# Side-chain changes in a minibinder against an ESAT-6-like protein

The target was an ESAT-6-like protein from Vallitalea.

Target sequence: MSKSINVTPETLITQSKNVTTKVEEYETLYKKLISEVESLSSQWKGEGNSAYVTQITAFEPKFRSLQQVLNNYAEFLLKAAKVYRETEGNIVSNAKRLAK

Starting binder sequence: MIDIMKKIFKLLKMIRENLDDLFDDIEPLNGTFSVESDDDDDFVIDMVVDTVTPEIDDVIDMLEPAFGVVPKPIKKS

This is the structural model for those sequences.
Amino acid sequence: MSKSINVTPETLITQSKNVTTKVEEYETLYKKLISEVESLSSQWKGEGNSAYVTQITAFEPKFRSLQQVLNNYAEFLLKAAKVYRETEGNIVSNAKRLAK
Amino acid sequence: MIDIMKKIFKLLKMIRENLDDLFDDIEPLNGTFSVESDDDDDFVIDMVVDTVTPEIDDVIDMLEPAFGVVPKPIKKS
């Protein structure tokens, strides 16, 4: 694969960590959102609460699905970095033999 | 009551901003890394854009008139 793009094993690993960190924050935020919605449901028993709670509660499975997809993406980046590092290592090793 | 709804509105906006940051991190790498040979990465981006983000925006739009954080105190108190 050409190295004309800005992709290195270190870049892939760094992006995997960035995504993972942001996904952890995302999980904290959406779980807190659901907790606040449950608290609202407890305190606000009017009809407006019902429609509002229902709509936001329906987000939870979508938030969870997105979290899973993004975590899988972060794992993919680590796999790609490992493959790139091994491929680069082979190229360097072959070049060293030729230089002799 | 109203305080809880304000927290929910703020949390939705924070989630939306966090997703924008994630998209910004993913999109350049996806386009740089291997766009043509990795349809799974395109699917992830499309899924997030098509399903989660519009739904969050809908709720934010519903709440914005009542709880917008932009202080339009236009009201002379």

All structures and outcomes were computed, and none was confirmed by experiment.

## The margins of the interface

The first candidate carried Ser37Asp in binder helix 2, where serine had no steady target contact. The change was predicted to be neutral for binding. Aspartate found no partner either, and the starting design remained the reference, the best so far.

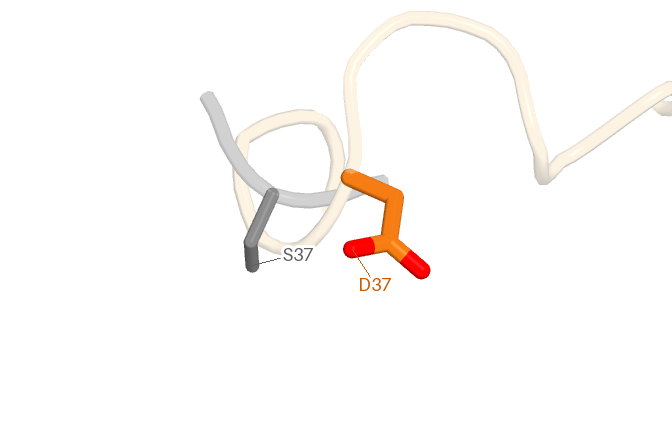
Ser37Asp with the old binder overlaid; close-ups show old side chains gray, new ones orange and target residues blue, though none is near enough here. These views use one predicted model apiece and draw its polar contacts as dashes; only those that persist from model to model count as bonds in the text.

Ile4Lys and Met47Tyr followed. Ile4, in helix 1, had touched target Glu36 and Leu40, while Met47, in helix 2, had no steady partner. In this binder, the pair did not appreciably alter predicted binding and was dropped. Lys4 formed a salt bridge with target Glu36 and a hydrogen bond to Ser39, but binder Met1 left target Trp44, perhaps offsetting the gain. Tyr47 made no steady contact.

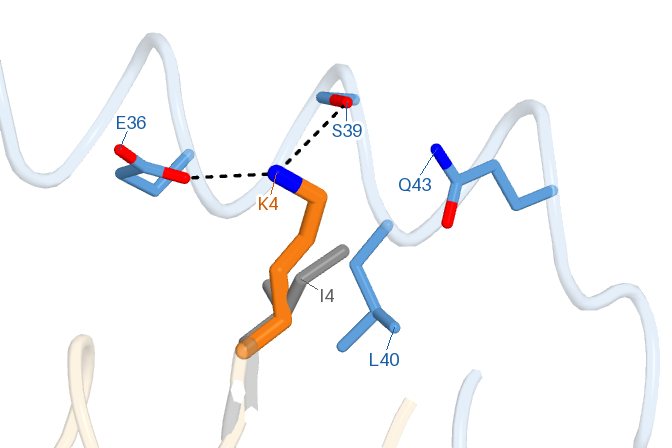
Ile4Lys beside target Glu36, Ser39, Leu40 and Gln43.

## The hydrophobic face and its ends

The next candidate combined Ile15Val and Phe23Leu in helix 1 with Asp42Ser and Leu63Tyr in helix 2. Ile15 had lain against target Tyr26, Leu29, Tyr30 and Leu33, and Leu63 against Tyr52; the other two lacked steady contacts. The set made the predicted interaction stronger and became the reference. Val15 exchanged target Leu33 for Phe63, Tyr63 added a hydrogen bond to target Gln55, and binder Met5 and Phe9 gained backbone hydrogen bonds to target Tyr52. The helices may have seated better, though no single change could be credited.

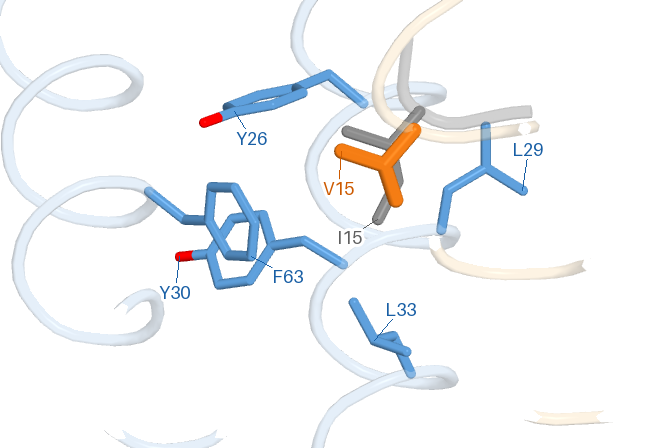
Ile15Val among target Tyr26, Leu29, Tyr30, Leu33 and Phe63.

Val15Met was paired with Asp25Ala, also in helix 1. Val15 had contacted target Tyr26, Leu29, Tyr30 and Phe63, while Asp25 had a salt bridge to Lys22 and a hydrogen bond to Asn18. The pair was unfavorable for predicted binding. Methionine reached the same partners, but alanine lost both polar links and the backbone bonds to target Tyr52 disappeared. Either crowding or the missing charge could have been responsible.

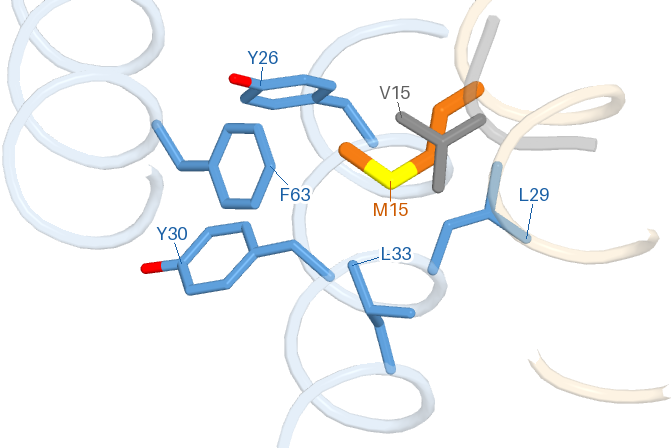
Val15Met near target Tyr26, Leu29, Tyr30 and Phe63.

Met5Leu, Leu12Tyr, Ile45Thr and Ile56Val altered both helices. On the target, Met5 had touched Leu40, Trp44 and Tyr52; Leu12, Leu33 and Phe59; Ile45, Val69, Leu70 and Tyr73; and Ile56, Phe59 and Phe63. The combination sharply reduced predicted binding. No reliable complex emerged, possibly because so much hydrophobic packing was disturbed at once.

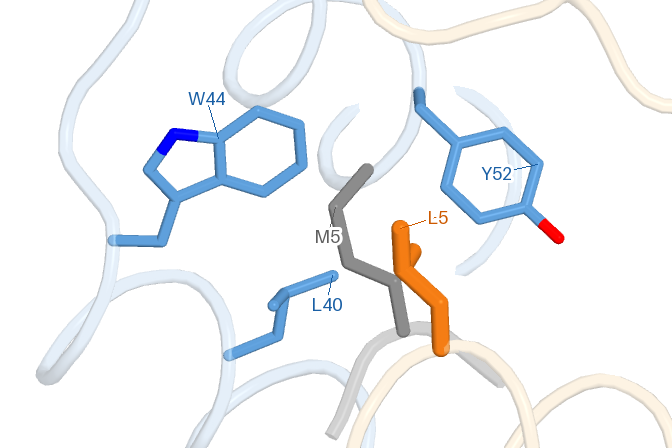
Met5Leu with target Leu40, Trp44 and Tyr52.

Asp21Tyr and Tyr63Phe came next. Asp21, in helix 1, had grazed target Lys22, and Tyr63 had contacted Tyr52 and hydrogen-bonded to Gln55. Relative to the reference, the modelled interaction was weaker. Tyr21 rested on target Lys22 and the new phenylalanine on Tyr52 and Ile56, but the Gln55 bond and the backbone bonds to Tyr52 were gone, suggesting a role for the tyrosine hydroxyl.

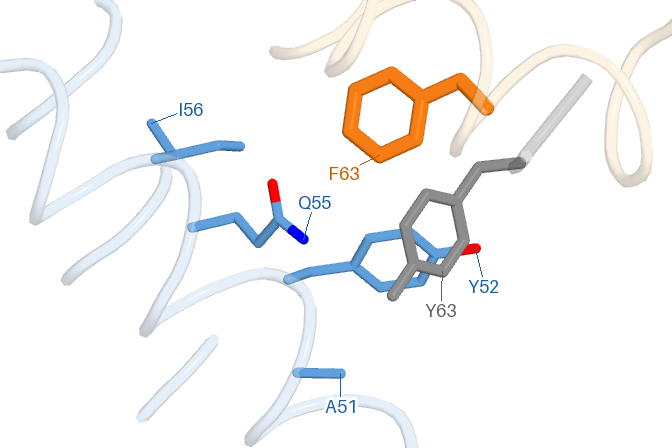
Tyr63Phe beside target Ala51, Tyr52, Gln55 and Ile56.

Phe33Met, in the connecting loop, accompanied Tyr63Lys. Phe33 had touched target Leu12 and Leu77, and Tyr63 target Tyr52 and Gln55. These changes were predicted to be unfavorable for binding. Met33 reached only target Phe76, and Lys63 held no steady contact; flexible chains apparently substituted poorly for one or both rings.

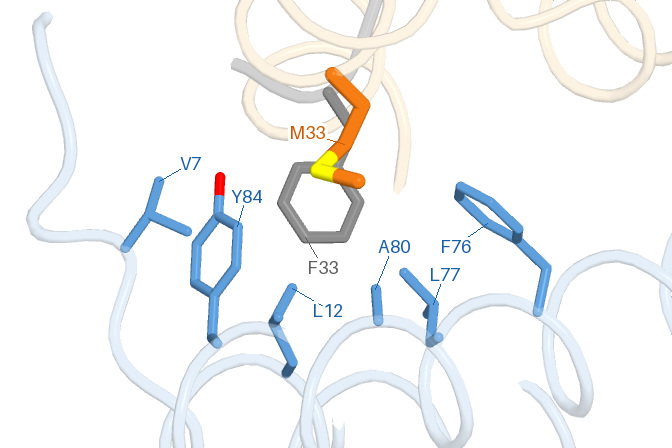
Phe33Met near target Leu12, Phe76 and Leu77.

## The loop and the face of helix 2

Phe33Tyr was combined with Glu36Thr, Val48Ile and Glu55Asn in helix 2. Phe33 had met target Leu12 and Leu77, Val48 had met Leu66, and Glu55 had touched Phe59 and formed a salt bridge with Lys62; binder Glu36 had no steady partner. The set reduced computed binding. The binder shifted, placing Tyr33 on target Val7, Ile48 on Tyr73 and Phe76, and Asn55 on Val69. Losing the salt bridge may have helped it slip.

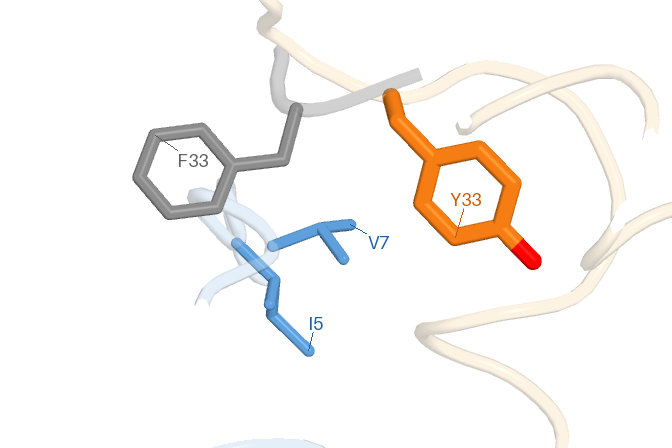
Phe33Tyr near target Ile5 and Val7, with the old binder overlaid on the new pose.

Val59Lys alone replaced a helix 2 residue that had rested on target Phe59. It made the predicted interaction far weaker. No dependable pose was found, probably because a charge was poorly tolerated against this hydrophobic surface.

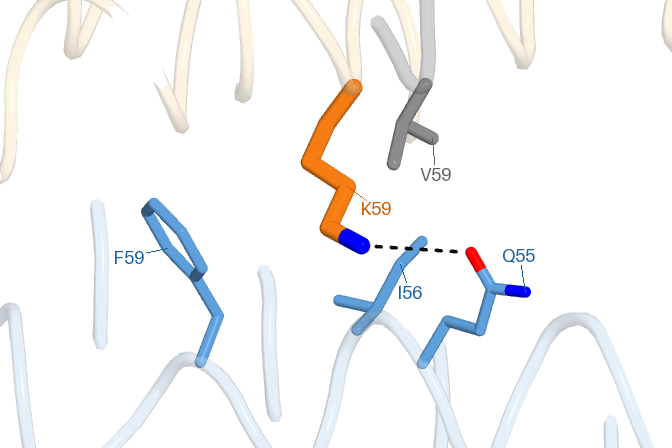
Val59Lys with target Gln55, Ile56 and Phe59.

Lys7Arg and Ile56Phe were tested together. Lys7, in helix 1, had a salt bridge to target Glu36, and Ile56 had touched Phe59 and Phe63. The pair was unfavorable for modelled binding. Both new residues kept those partners, but binder Met5, Ile8 and Phe9 lost links to target Tyr52. The larger ring may have displaced helix 1.

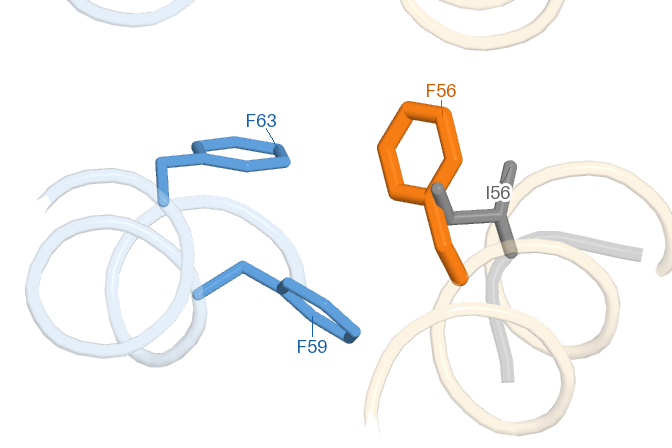
Ile56Phe against target Phe59 and Phe63.

Asp41Ala changed a helix 2 residue that had only brushed target Phe76. In this binder, it boosted predicted binding and was carried forward. Ala41 settled against target Tyr73, and binder Asn18 and Asp21 gained hydrogen bonds to target Lys22. A small nonpolar group likely suited the aromatic patch better than a carboxylate, which is costly to strip of water.

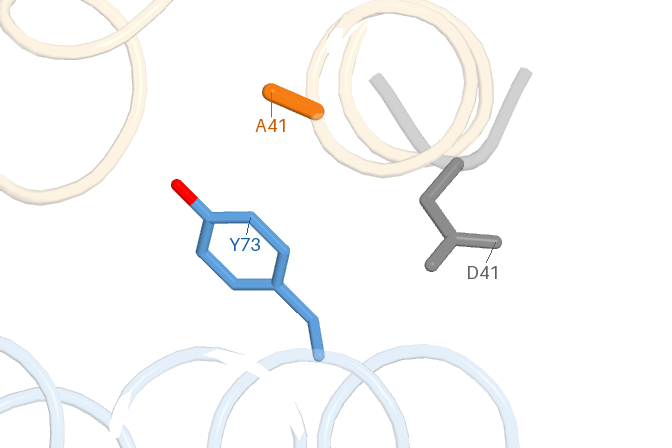
Asp41Ala beside target Tyr73, with the old binder overlaid on the new pose.

## Helix 1 and the surface around target Gln15

Asp21Gly and Pro28Trp both lay in helix 1. Asp21 had contacted target Lys22, including through a backbone hydrogen bond, and Pro28 had touched Ile5. The pair made the computed interaction stronger and became the reference. Gly21 only skimmed target Lys22, while Trp28 lay on Gln15. The broad indole plausibly covered more surface, although neither change was tested alone.

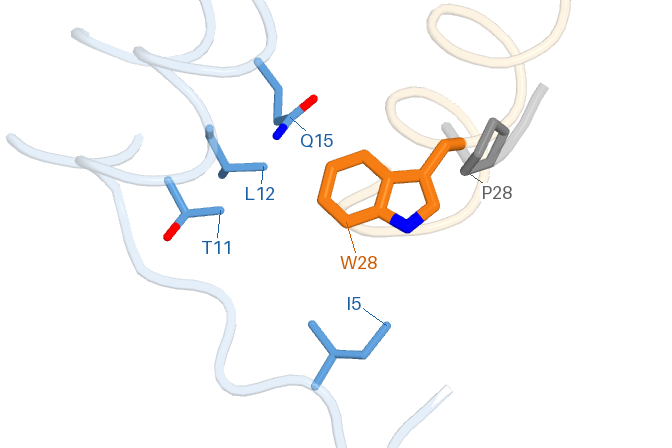
Pro28Trp near target Ile5, Thr11, Leu12 and Gln15.

Ile4Lys, Val15Ile, Ser37Asp and Met47Ala formed the next candidate. On the target, Ile4 had touched Leu40; Val15, the pocket of Tyr26, Leu29, Tyr30 and Phe63; Ser37, marginally, Phe76; and Met47, Ser65, Leu66 and Val69. The set was predicted to be unfavorable for binding. Lys4 again paired with target Glu36 and Ile15 added Leu33, but Asp37 had no partner and Ala47 scarcely reached the target. Lost packing or a crowded pocket may have outweighed the gains.

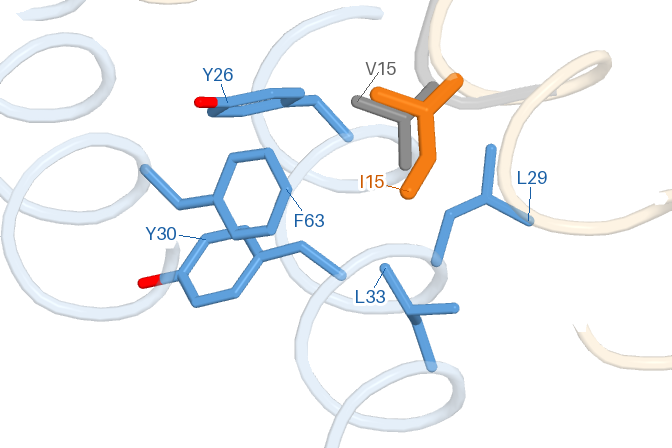
Val15Ile among target Tyr26, Leu29, Tyr30, Leu33 and Phe63.

Leu29Asn in helix 1 was paired with Asp38Ile in helix 2. Leu29 had touched target Gln15 and Leu77, whereas Asp38 had no steady contact. The changes boosted modelled binding and were kept. Asn29 stayed on target Gln15 and hydrogen-bonded to Tyr73, while Ile38 packed against Leu12 and Phe76. Either could have helped, one by satisfying a hydroxyl and the other by covering a nonpolar patch.

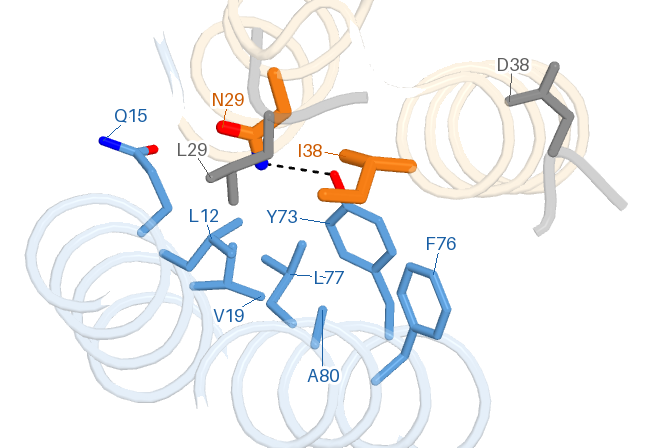
Leu29Asn and Asp38Ile near target Leu12, Gln15, Tyr73 and Phe76.

## Contacts with the target's aromatic residues

Ser42Lys and Tyr63Asn both altered helix 2. Ser42 had hydrogen-bonded to target Tyr73, and Tyr63 had touched Tyr52 and bonded to Gln55. Relative to the reference, the predicted interaction was much weaker. No credible pose remained, perhaps because anchors at both ends of the helix were removed.

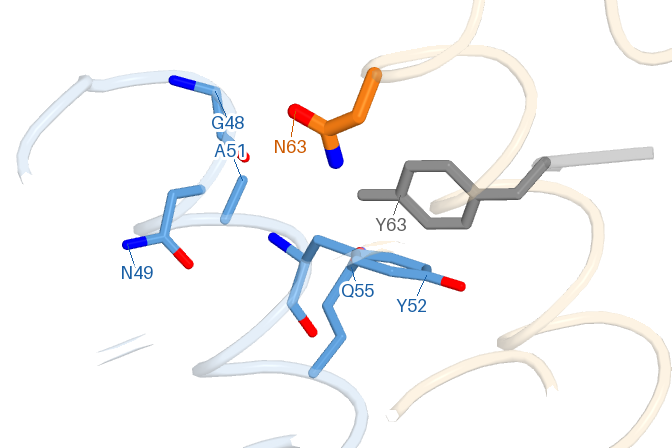
Tyr63Asn near target Tyr52 and Gln55, with the variant laid onto the earlier pose.

Met1Leu at the N-terminus and Thr32Glu in the loop joined Val48Asp and Val59Leu. Met1 had touched target Leu40 and Trp44, and Val59 target Phe59; Thr32 had grazed Asn6, and Val48 had grazed Leu66 and Val69. The combination was unfavorable for computed binding. Leu59 added target Gln55 and Ile56 and the other three kept their partners, but helix 1 lost several links to Tyr52. Extra bulk at 59 or charge at 48 may have been the cause.

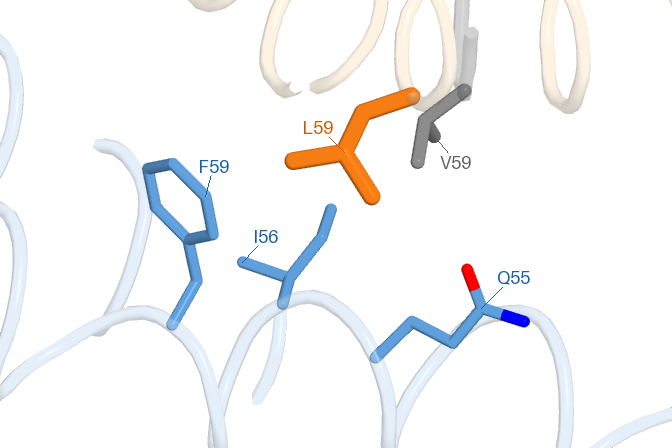
Val59Leu against target Gln55, Ile56 and Phe59.

Val15Ile was then made alone, where valine had met target Tyr26, Leu29, Tyr30 and Phe63. It greatly reduced predicted binding. Isoleucine added target Leu33, yet binder Met5, Ile8 and Phe9 lost links to Tyr52. One extra carbon seemed enough to disturb the fit of helix 1.

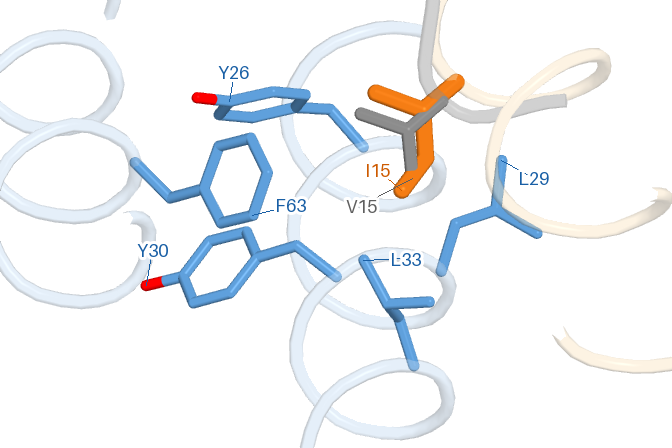
Val15Ile with target Tyr26, Leu29, Tyr30, Leu33 and Phe63.

Val15Ile, in the same pocket, was also paired with Thr32Glu, where threonine had brushed target Asn6. The pair made the modelled interaction far weaker. Ile15 again added target Leu33, Glu32 skimmed Ser4 and Val7, and binder Leu11 and Phe33 lost contacts. The bonds to target Tyr52 survived, so their loss could not be the whole explanation for isoleucine's apparent cost.

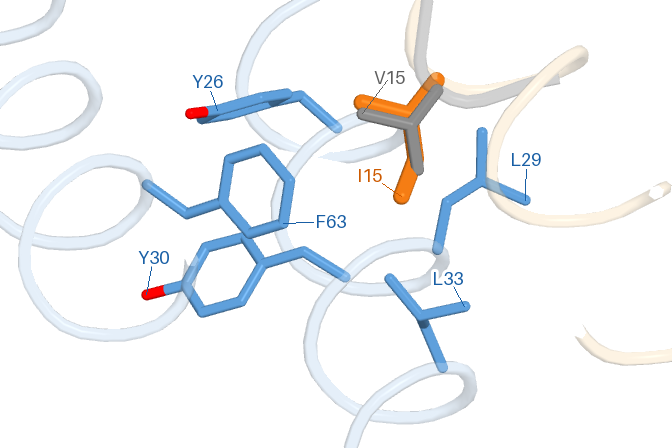
Val15Ile surrounded by target Tyr26, Leu29, Tyr30, Leu33 and Phe63.

Ile45Thr and Tyr63Val replaced helix 2 residues that had contacted target Val69 and Tyr73, and target Tyr52 and Gln55, respectively. They were predicted to be highly unfavorable for binding. The binder moved, leaving Thr45 without a steady contact and Val63 on target Phe59 and Phe63. The smaller side chains probably could not hold the earlier position.

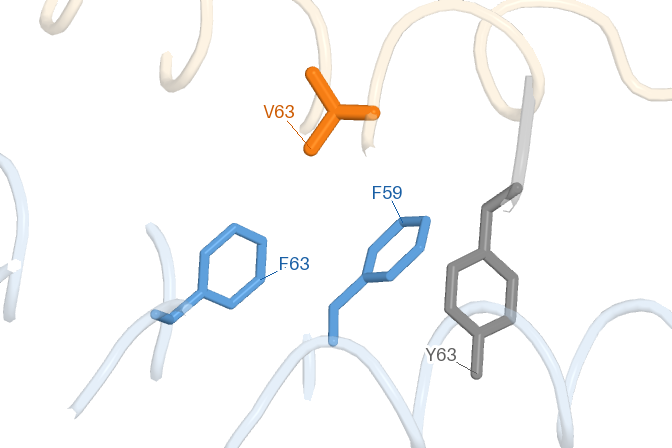
Tyr63Val near target Phe59 and Phe63, with the old binder overlaid on the new pose.

## What the target favored

The best design was the candidate that introduced Leu29Asn and Asp38Ile, and it also carried Ile15Val, Phe23Leu, Asp42Ser, Leu63Tyr, Asp41Ala, Asp21Gly and Pro28Trp. Its interface was confidently modelled, and its predicted binding far exceeded that of the start.

Final binder sequence: MIDIMKKIFKLLKMVRENLDGLLDDIEWNNGTFSVESIDDASFVIDMVVDTVTPEIDDVIDMYEPAFGVVPKPIKKS

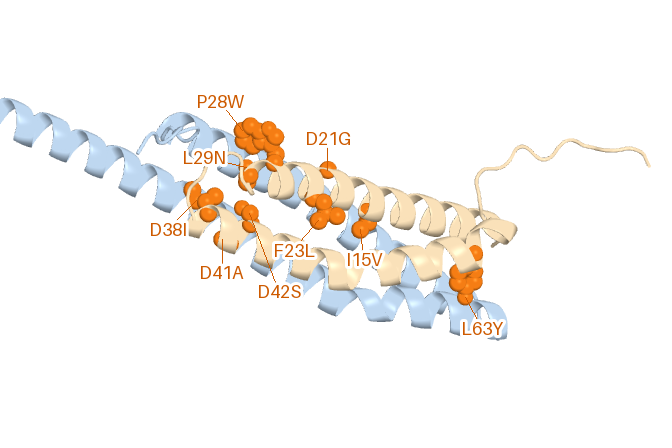
The final complex, with the target pale blue, the binder pale orange and changed side chains as orange spheres.

The predictions favored a closely fitted hydrophobic face: binder Met5, Ile8, Leu11 and Leu12 along the target surface from Leu33 to Tyr52, valine at 15 beside target Tyr26 and Tyr30, and Ile56 and Val59 on target Phe59. Around target Leu12, Tyr73 and Phe76, they favored nonpolar side chains at binder positions 33, 38, 41 and 45, with Trp28 over target Gln15.

The favored polar groups had specific partners. Binder Tyr63 bonded to target Gln55 while packing on Tyr52, and Asn29 and Ser42 bonded to target Tyr73. Binder Lys7, Asp25 and Glu55 paired with target Glu36, Lys22 and Lys62, respectively.

Single changes argued against isoleucine at binder position 15, lysine at 59 and aspartate at 41. Every candidate that replaced Tyr63 also fared worse, though always alongside other changes. Added contacts did not ensure stronger predicted binding, particularly when helix 1 lost its hold on target Tyr52.